# Tuning a minibinder against a TonB C-terminal domain-containing protein

Target, a TonB C-terminal domain-containing protein from Sphingobacterium spiritivorum: MSIKHYFMKLKAYFLILILFAVVNSSFTQQSDSHPSFMKFKFSFLDNFKYPSELKDRGISTITLMLVKFNNDGTVKEIKFSDSALQQFVDEIHRVKDKIEFKYIYNDVTKIDKEARVVLIPIQIDVEKTGISGHLPQIMEADQQNLYNFSGKPVSGNYHIYPMLYILSVKLSR

Starting 80-residue minibinder: DEDDDDFFVRVTDDEDDDDDLDIVVQGRSKNGIRNAIEVLAAIFNDDDPERWAQRVASLSPSARALLLKLVQSVIAAEAQ

Predicted starting complex, target first:
């Protein structure tokens, strides 16, 4: 039996309830310091597809993406900390020319005009239906390698950008 | 001109199973995202509107806004 017609009736009822229940309560964290973060996130998510091999195996990613910019705001180099799996890295490189990294450059240079090196923390959690609380397991090696680049802990002058947190879930009924 | 608070939500049918939905969500709060997804899943698996309303009422305001966007995205995906 298709659930689509049943769900359509329920959705209309819940849309009305949710619209009346939604209250403008905020907890704004530091979003004002990075006003283009949402635009960057949308460009990233419109193009990036979590590798199906990792998704099907339920393998999550946590890493630091290091982006170096040229003086004109174009991307000079993209690196990942040692916790990133190669399939993840390959997907970023596949779409890197479609991702609007200029939004990051614009945000950080407003804070520090000489900023050219930015760390973007990325966490992508993959789980099958999240009804009860299995958090995806981050591999122990990923935790140990999160801050290492080629075996060495990250050091130097960096602007740390807000974390890009993504949940990828498959829901079944 | 401010901001921000928009969530990214993408809902697509799973190619392998017509009853599965692939959902990708981005937002600021890991717990808020998980709580909204748990309510959506409960709605899929429970026909009691009183329990849905109780679950919705327990969400933070931002998680409710996310749930609204999730529901809208599911409707759009199923209307194709």

The site has several parts. Binder strand 2 pairs with the target's C-terminal strand at L167, V169 and L171, and binder helix 1 covers those same side chains. Binder strand 1 meets the target helix bearing F42 and L45, while helices 2 and 3 rest against the target's greasy N-terminal helix.

Nothing here was measured: all structures and effects on binding are model predictions. Each trial makes substitutions in the current lead, initially the starting design, and is compared with it.

## Trial 1: L68I

Q: What does L68I do in helix 3?

A: The variant ranks worse and is dropped. Binder L68 packs against target I18 and L19, but with isoleucine the complex cannot be placed reliably. Both residues are hydrophobic, so shape is the likely issue: isoleucine branches closer to the backbone and is less comfortable in a helix.

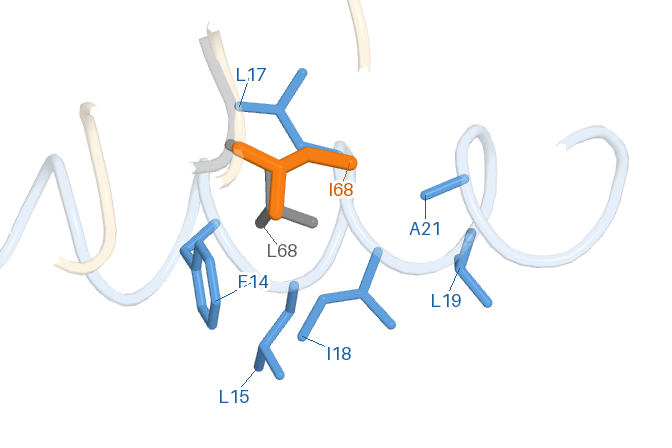
L68I near target L15, I18 and L19, with the old side chain gray, the new one orange and target residues blue. The close-ups each come from a single predicted structure, whose polar contacts are dashed; the description keeps to bonds found in a majority of the models.

## Trial 2: F8Q

Q: How does F8Q, in strand 1, fare?

A: It is predicted to improve binding and becomes the current lead. Glutamine keeps phenylalanine's packing against target F42 and L45 and adds a hydrogen bond to target D46. This suggests a spot that suits a nonpolar stem with a polar tip. Nearby, binder Q26 shifts its hydrogen bond with target K41 to that residue's backbone.

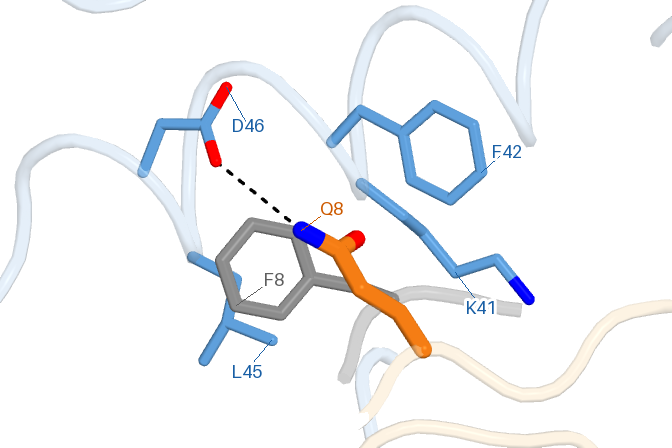
F8Q beside target F42, L45 and D46.

## Trial 3: N45V

Q: What happens with N45V in helix 1?

A: It scores below the current lead and is set aside. Binder N45 only grazes target S172, and valine finds no stable partner. Farther away, binder K30 loses its salt bridge to target D125. The local contacts explain little, though valine may sit poorly in this helix.

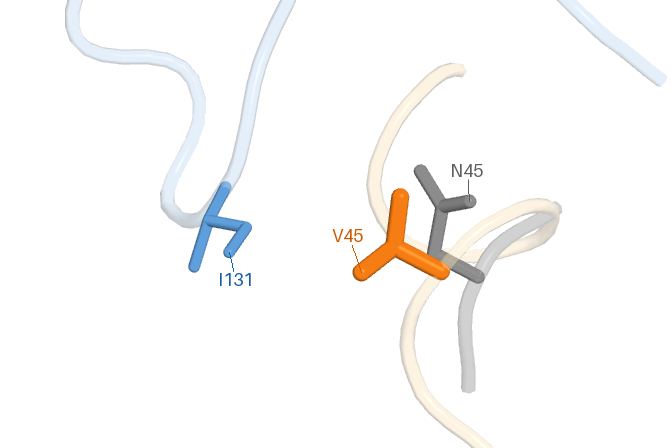
N45V near target I131, with the old binder overlaid on the new pose.

## Trial 4: I23R/K30P

Q: What comes of pairing I23R with K30P?

A: Predicted binding is sharply reduced, so the current lead stays. Binder I23, in strand 2, shares backbone hydrogen bonding with target V169 and packs on V169 and L171. Binder K30, in a loop, contacts target D125 and Y165. The variant has no dependable pose. Arginine's charge plausibly clashes with the hydrophobic patch, but this trial cannot separate the substitutions.

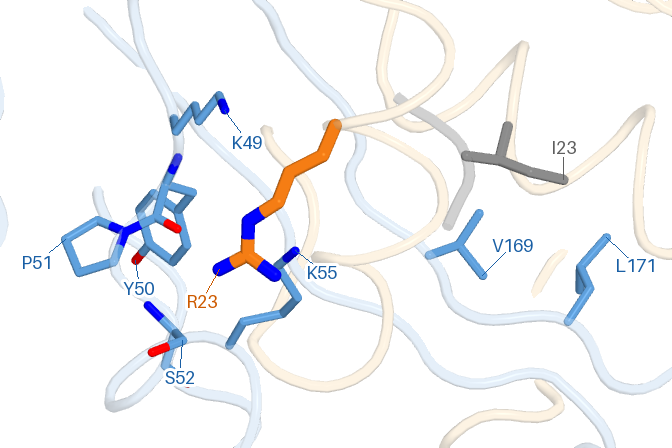
I23R near target K55, V169 and L171, with the variant overlaid on the earlier pose.

## Trial 5: R28A/A41L

Q: How does the design respond to R28A/A41L?

A: It ranks far worse, and neither substitution is kept. Loop position 28 just brushes target K41 either way. In helix 1, binder A41 sits against target L171, whereas leucine meets V169 instead. The pose moves, and despite some new contacts, binder L40 loses target L171 and binder F44 loses R173. The larger side chain may be wedging the helix out of place.

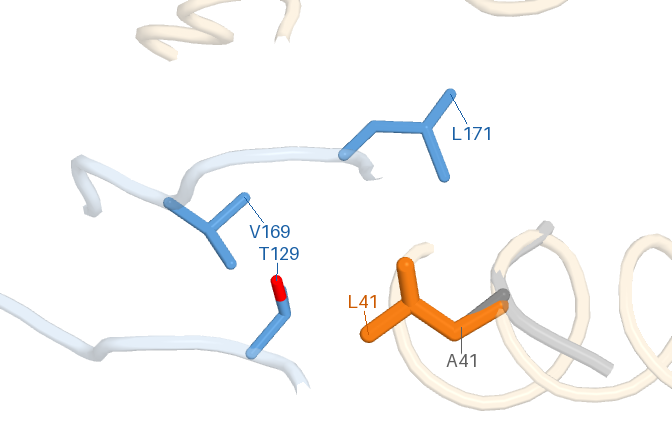
A41L near target V169 and L171, with the old binder overlaid on the new pose.

## Trial 6: R34N/K69Y

Q: Where does R34N/K69Y leave the design?

A: It is expected to be a much weaker binder and is discarded. Binder R34, in helix 1, forms a salt bridge with target E127 that short, neutral asparagine cannot reproduce. Binder K69, in helix 3, has no lasting target contact. The lost charge pair is the likelier cause, though the variant's pose is too uncertain to tell.

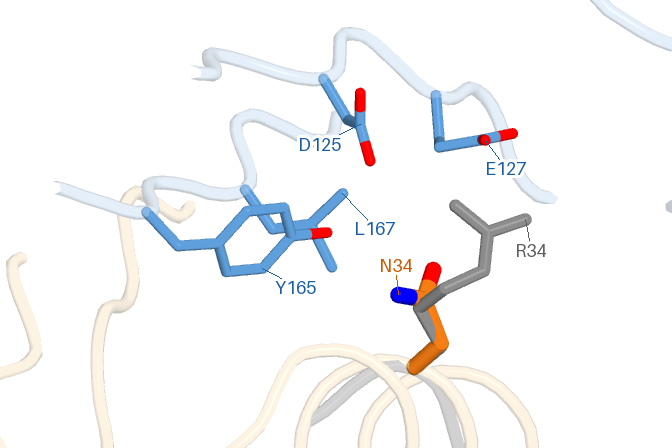
R34N near target D125 and E127, with the variant overlaid on the earlier pose.

## Trial 7: D1S/D6N/R10Q

Q: What is the effect of D1S/D6N/R10Q?

A: The trio scores below the current lead and goes no further. Binder position 1 stays free of the target, and position 6 packs on target M38 as before. In strand 1, binder R10 hydrogen-bonds to the backbone of target L45, which the shorter glutamine hardly reaches. That loss may outweigh the contacts gained as the pose shifts, including a salt bridge from binder D19 to target K4.

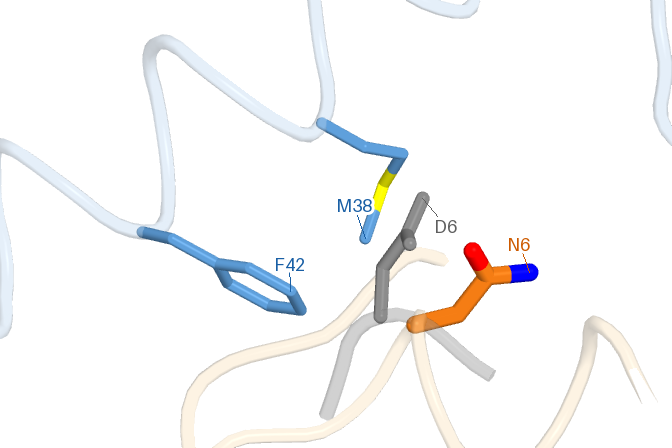
D6N near target M38 and F42, with the old binder overlaid on the new pose.

## Trial 8: I23N/G27I

Q: What does I23N/G27I do in strand 2?

A: It is predicted to impair binding severely and is dropped. No credible pose emerges. Asparagine removes the hydrophobic side chain beside target V169 and L171, while isoleucine adds bulk where binder G27 skims target K41 and Y165. Either could be responsible, although both polar replacements of I23 now appear in much poorer variants.

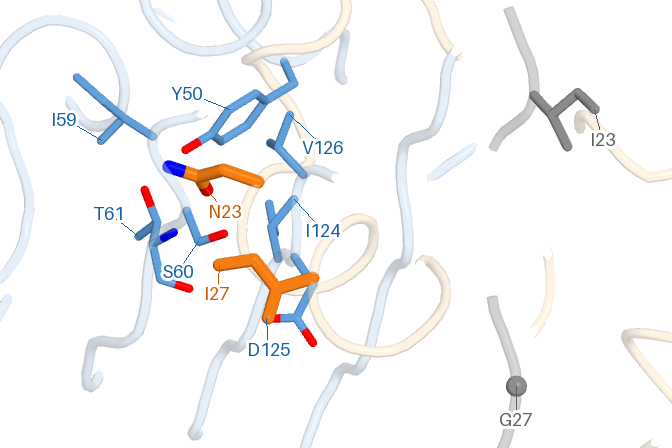
I23N/G27I with target Y50, I59 and I124, the variant overlaid on the earlier pose.

## Trial 9: D18E/A41E/F44A

Q: How does D18E/A41E/F44A compare?

A: It scores far below the current lead, which stands. Binder D18, in a loop, makes a backbone hydrogen bond to target R173. In helix 1, binder A41 and F44 both pack on target L171, and F44 also touches R173. The variant cannot be positioned with confidence. Putting a charge beside that leucine while removing an aromatic ring probably spoils the packing, though no single substitution can be blamed.

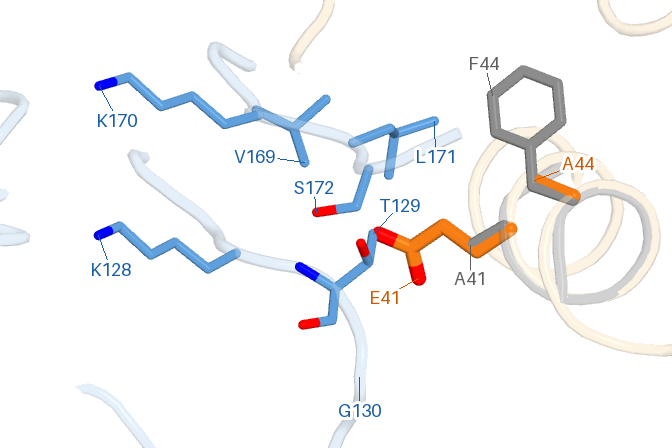
F44A and A41E near target V169, L171 and S172, with the variant overlaid on the earlier pose.

## Trial 10: V25I/E78D

Q: What follows from V25I/E78D?

A: The pair ranks far worse and is not carried forward. Binder V25, in strand 2, pairs its backbone with target L167, and binder E78, in helix 3, forms a salt bridge with target R173. The variant's placement is unreliable. Each substitution changes just one carbon, yet isoleucine might crowd the paired strands and aspartate might fall short of the arginine.

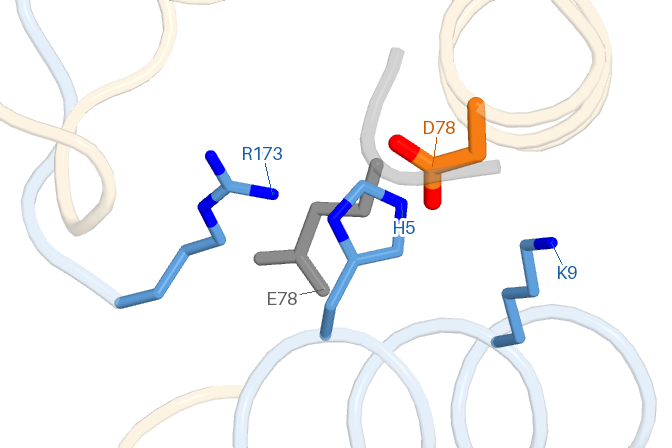
E78D beside target H5, K9 and R173.

## Trial 11: D5K/N45L

Q: How does D5K/N45L turn out?

A: Predicted binding is reduced, and the current lead is unchanged. Loop position 5 trades a glancing contact with target F27 for one with M38. Leucine at binder position 45 packs on target I131, but the pose shifts and binder D6 loses its packing on M38. A new hydrophobic contact does not guarantee a better complex.

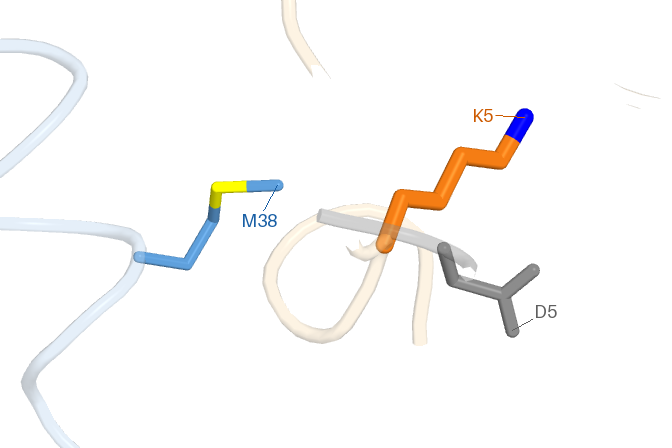
D5K near target M38, with the old binder overlaid on the new pose.

## Trial 12: Q8Y/R28K

Q: What happens with Q8Y/R28K?

A: This variant is expected to be a weaker binder and is set aside. Tyrosine retains glutamine's contacts with target F42, L45 and D46 and adds a hydrogen bond to the L45 backbone. Lysine loses binder R28's faint touch on target K41. The pose also shifts, adding some contacts but separating binder D6 from target M38 and breaking binder Q26's bond to the K41 backbone. The cause is unclear.

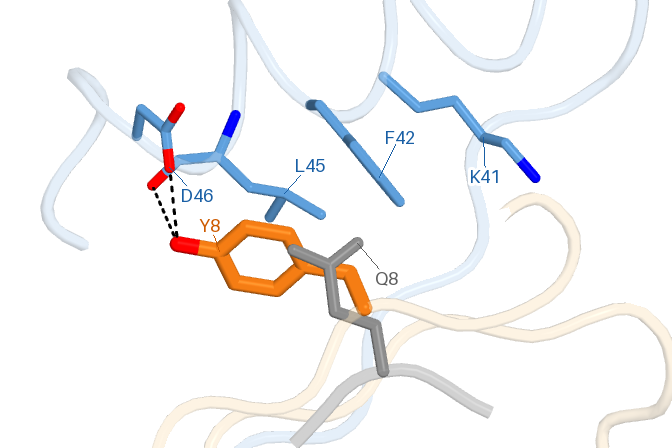
Q8Y beside target F42, L45 and D46.

## Trial 13: V25L/K69R

Q: What does V25L/K69R do?

A: It scores far below the current lead and is discarded. Binder K69 has no regular partner on the target, so suspicion falls on V25, whose backbone pairs with target L167. Leucine is larger and less suited to strands, which might explain why no trustworthy pose appears. The substitutions are not tested separately.

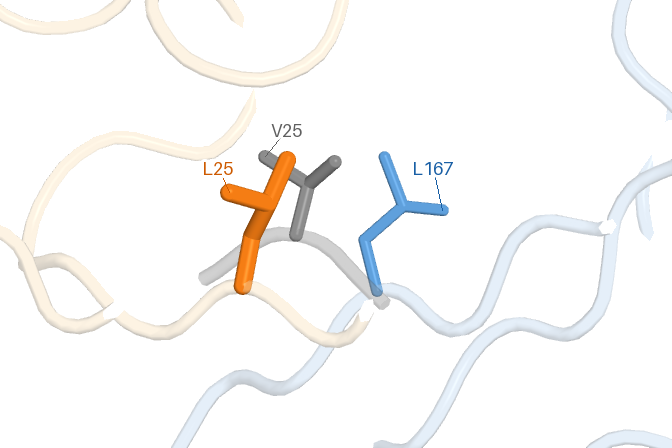
V25L beside target L167.

## Trial 14: Q8Y/D22E/Q26S

Q: How does the design fare with Q8Y/D22E/Q26S?

A: Predicted binding is improved, making this the current lead. Tyrosine again packs on target F42 and L45 and hydrogen-bonds to D46. In strand 2, glutamate forms a salt bridge with target K55, which the shorter aspartate only grazes in the previous lead.

Serine gives up glutamine's packing on target L45 and L164, but still meets K41 and I166 and hydrogen-bonds to K41 and the Y165 backbone. Binder V25 now packs on target L167, and binder G27 gains a backbone hydrogen bond to target K41. The smaller serine may let the strand settle closer, but the credit belongs to the set, especially as Q8Y also appears in trial 12.

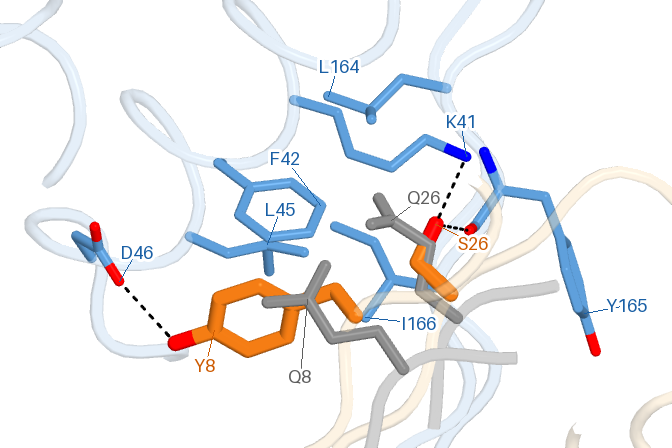
Q26S and Q8Y among target K41, F42, D46, Y165 and I166.

## Trial 15: D19R/I37L

Q: What is the effect of D19R/I37L?

A: Predicted binding is essentially unchanged, so neither is adopted. Loop position 19 bonds to target R173 backbone to backbone, which may be why it tolerates a charge reversal. In helix 1, leucine keeps binder I37's contacts with target I131 and L167 but not V169. Elsewhere, new contacts from binder D6 and F44 seem to offset losses at V25 and G27.

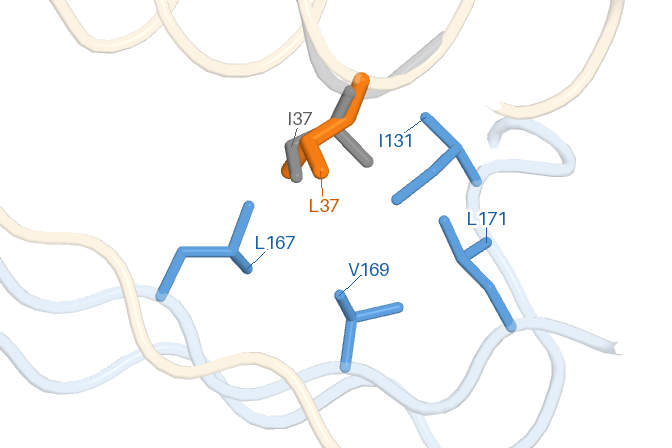
I37L among target I131, L167 and V169.

## Trial 16: V25T

Q: What does V25T do on its own?

A: It is predicted to impair binding greatly and is dropped. Binder V25 both pairs with and packs on target L167, and with threonine the pose becomes uncertain. Threonine is nearly valine's shape but has a hydroxyl in place of a methyl. Together with the isoleucine and leucine variants, this suggests the position needs a side chain that is both compact and nonpolar.

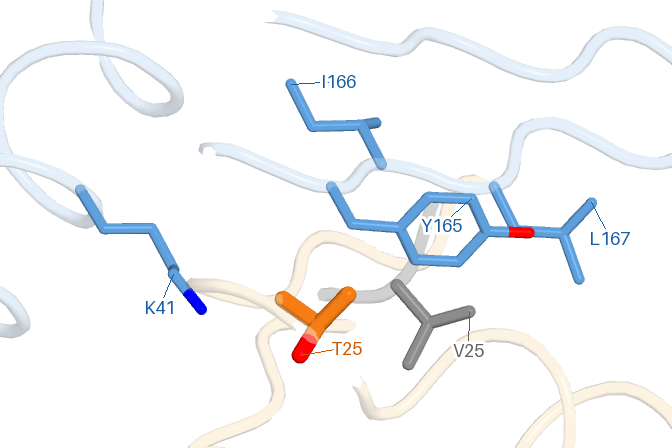
V25T near target Y165, I166 and L167, with the variant overlaid on the earlier pose.

## Trial 17: K30P/Q54E

Q: What comes of K30P/Q54E?

A: The pair ranks better and becomes the current lead. Binder K30 by now only packs on target Y165, and proline does the same, perhaps stiffening the loop too. Position 54, in helix 2, stays off the target. New packing appears between binder R28 and target M38, binder R64 and target V22, and binder E78 and target K9. Neither substitution is isolated, but proline's acceptance here points toward I23R as the problem in trial 4.

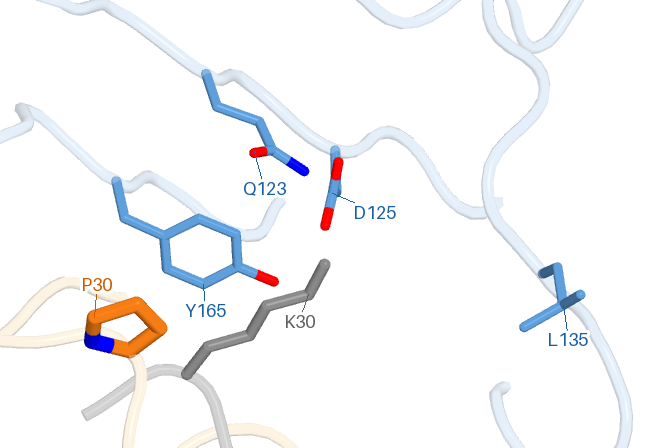
K30P near target D125 and Y165.

## The final design

The best design comes from trial 17. It carries F8Y/D22E/Q26S/K30P/Q54E and ranks far better than the start, with a confidently predicted interface.

Final sequence: DEDDDDFYVRVTDDEDDDDDLEIVVSGRSPNGIRNAIEVLAAIFNDDDPERWAERVASLSPSARALLLKLVQSVIAAEAQ

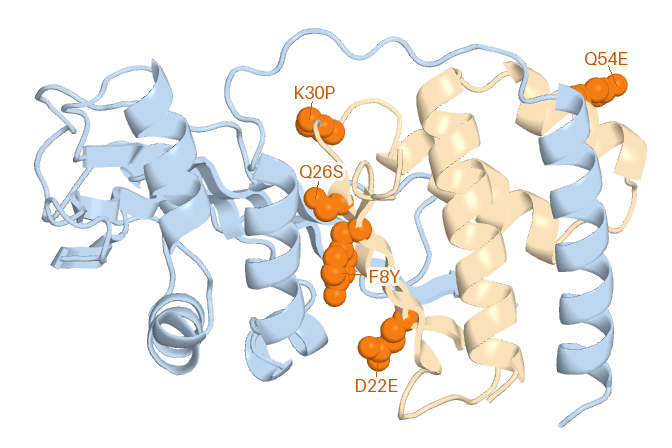
The final complex, with the target pale blue, the binder pale orange and side chains that differ from the start as orange spheres.

## What this target wants

The predictions favor an intact strand pairing, with binder L21, I23 and V25 opposite target L171, V169 and L167. Position 23 appears to need a hydrophobic side chain, and valine outranks every variant tried at 25. Helix 1 covers this patch with I33, I37, L40, a small A41 and an aromatic F44. Against the target's N-terminal helix, the favored design keeps binder W52, L67, L68, V71 and I75, with leucine preferred over isoleucine at 68.

Around these hydrophobic surfaces, the predictions favor polar groups that reach a partner. Binder position 8 packs on target F42 and L45 while hydrogen-bonding to D46, and binder R10 reaches the L45 backbone. Binder E22, R34 and E78 pair with target K55, E127 and R173, respectively. A small S26 and a proline at 30 also fit, though both arrive with other substitutions.

The predictions disfavor polarity at binder position 25 and, on the evidence of combined substitutions, polarity at 23, extra bulk at 25, 27 or 41, and shorter side chains at 10, 34, 44 or 78.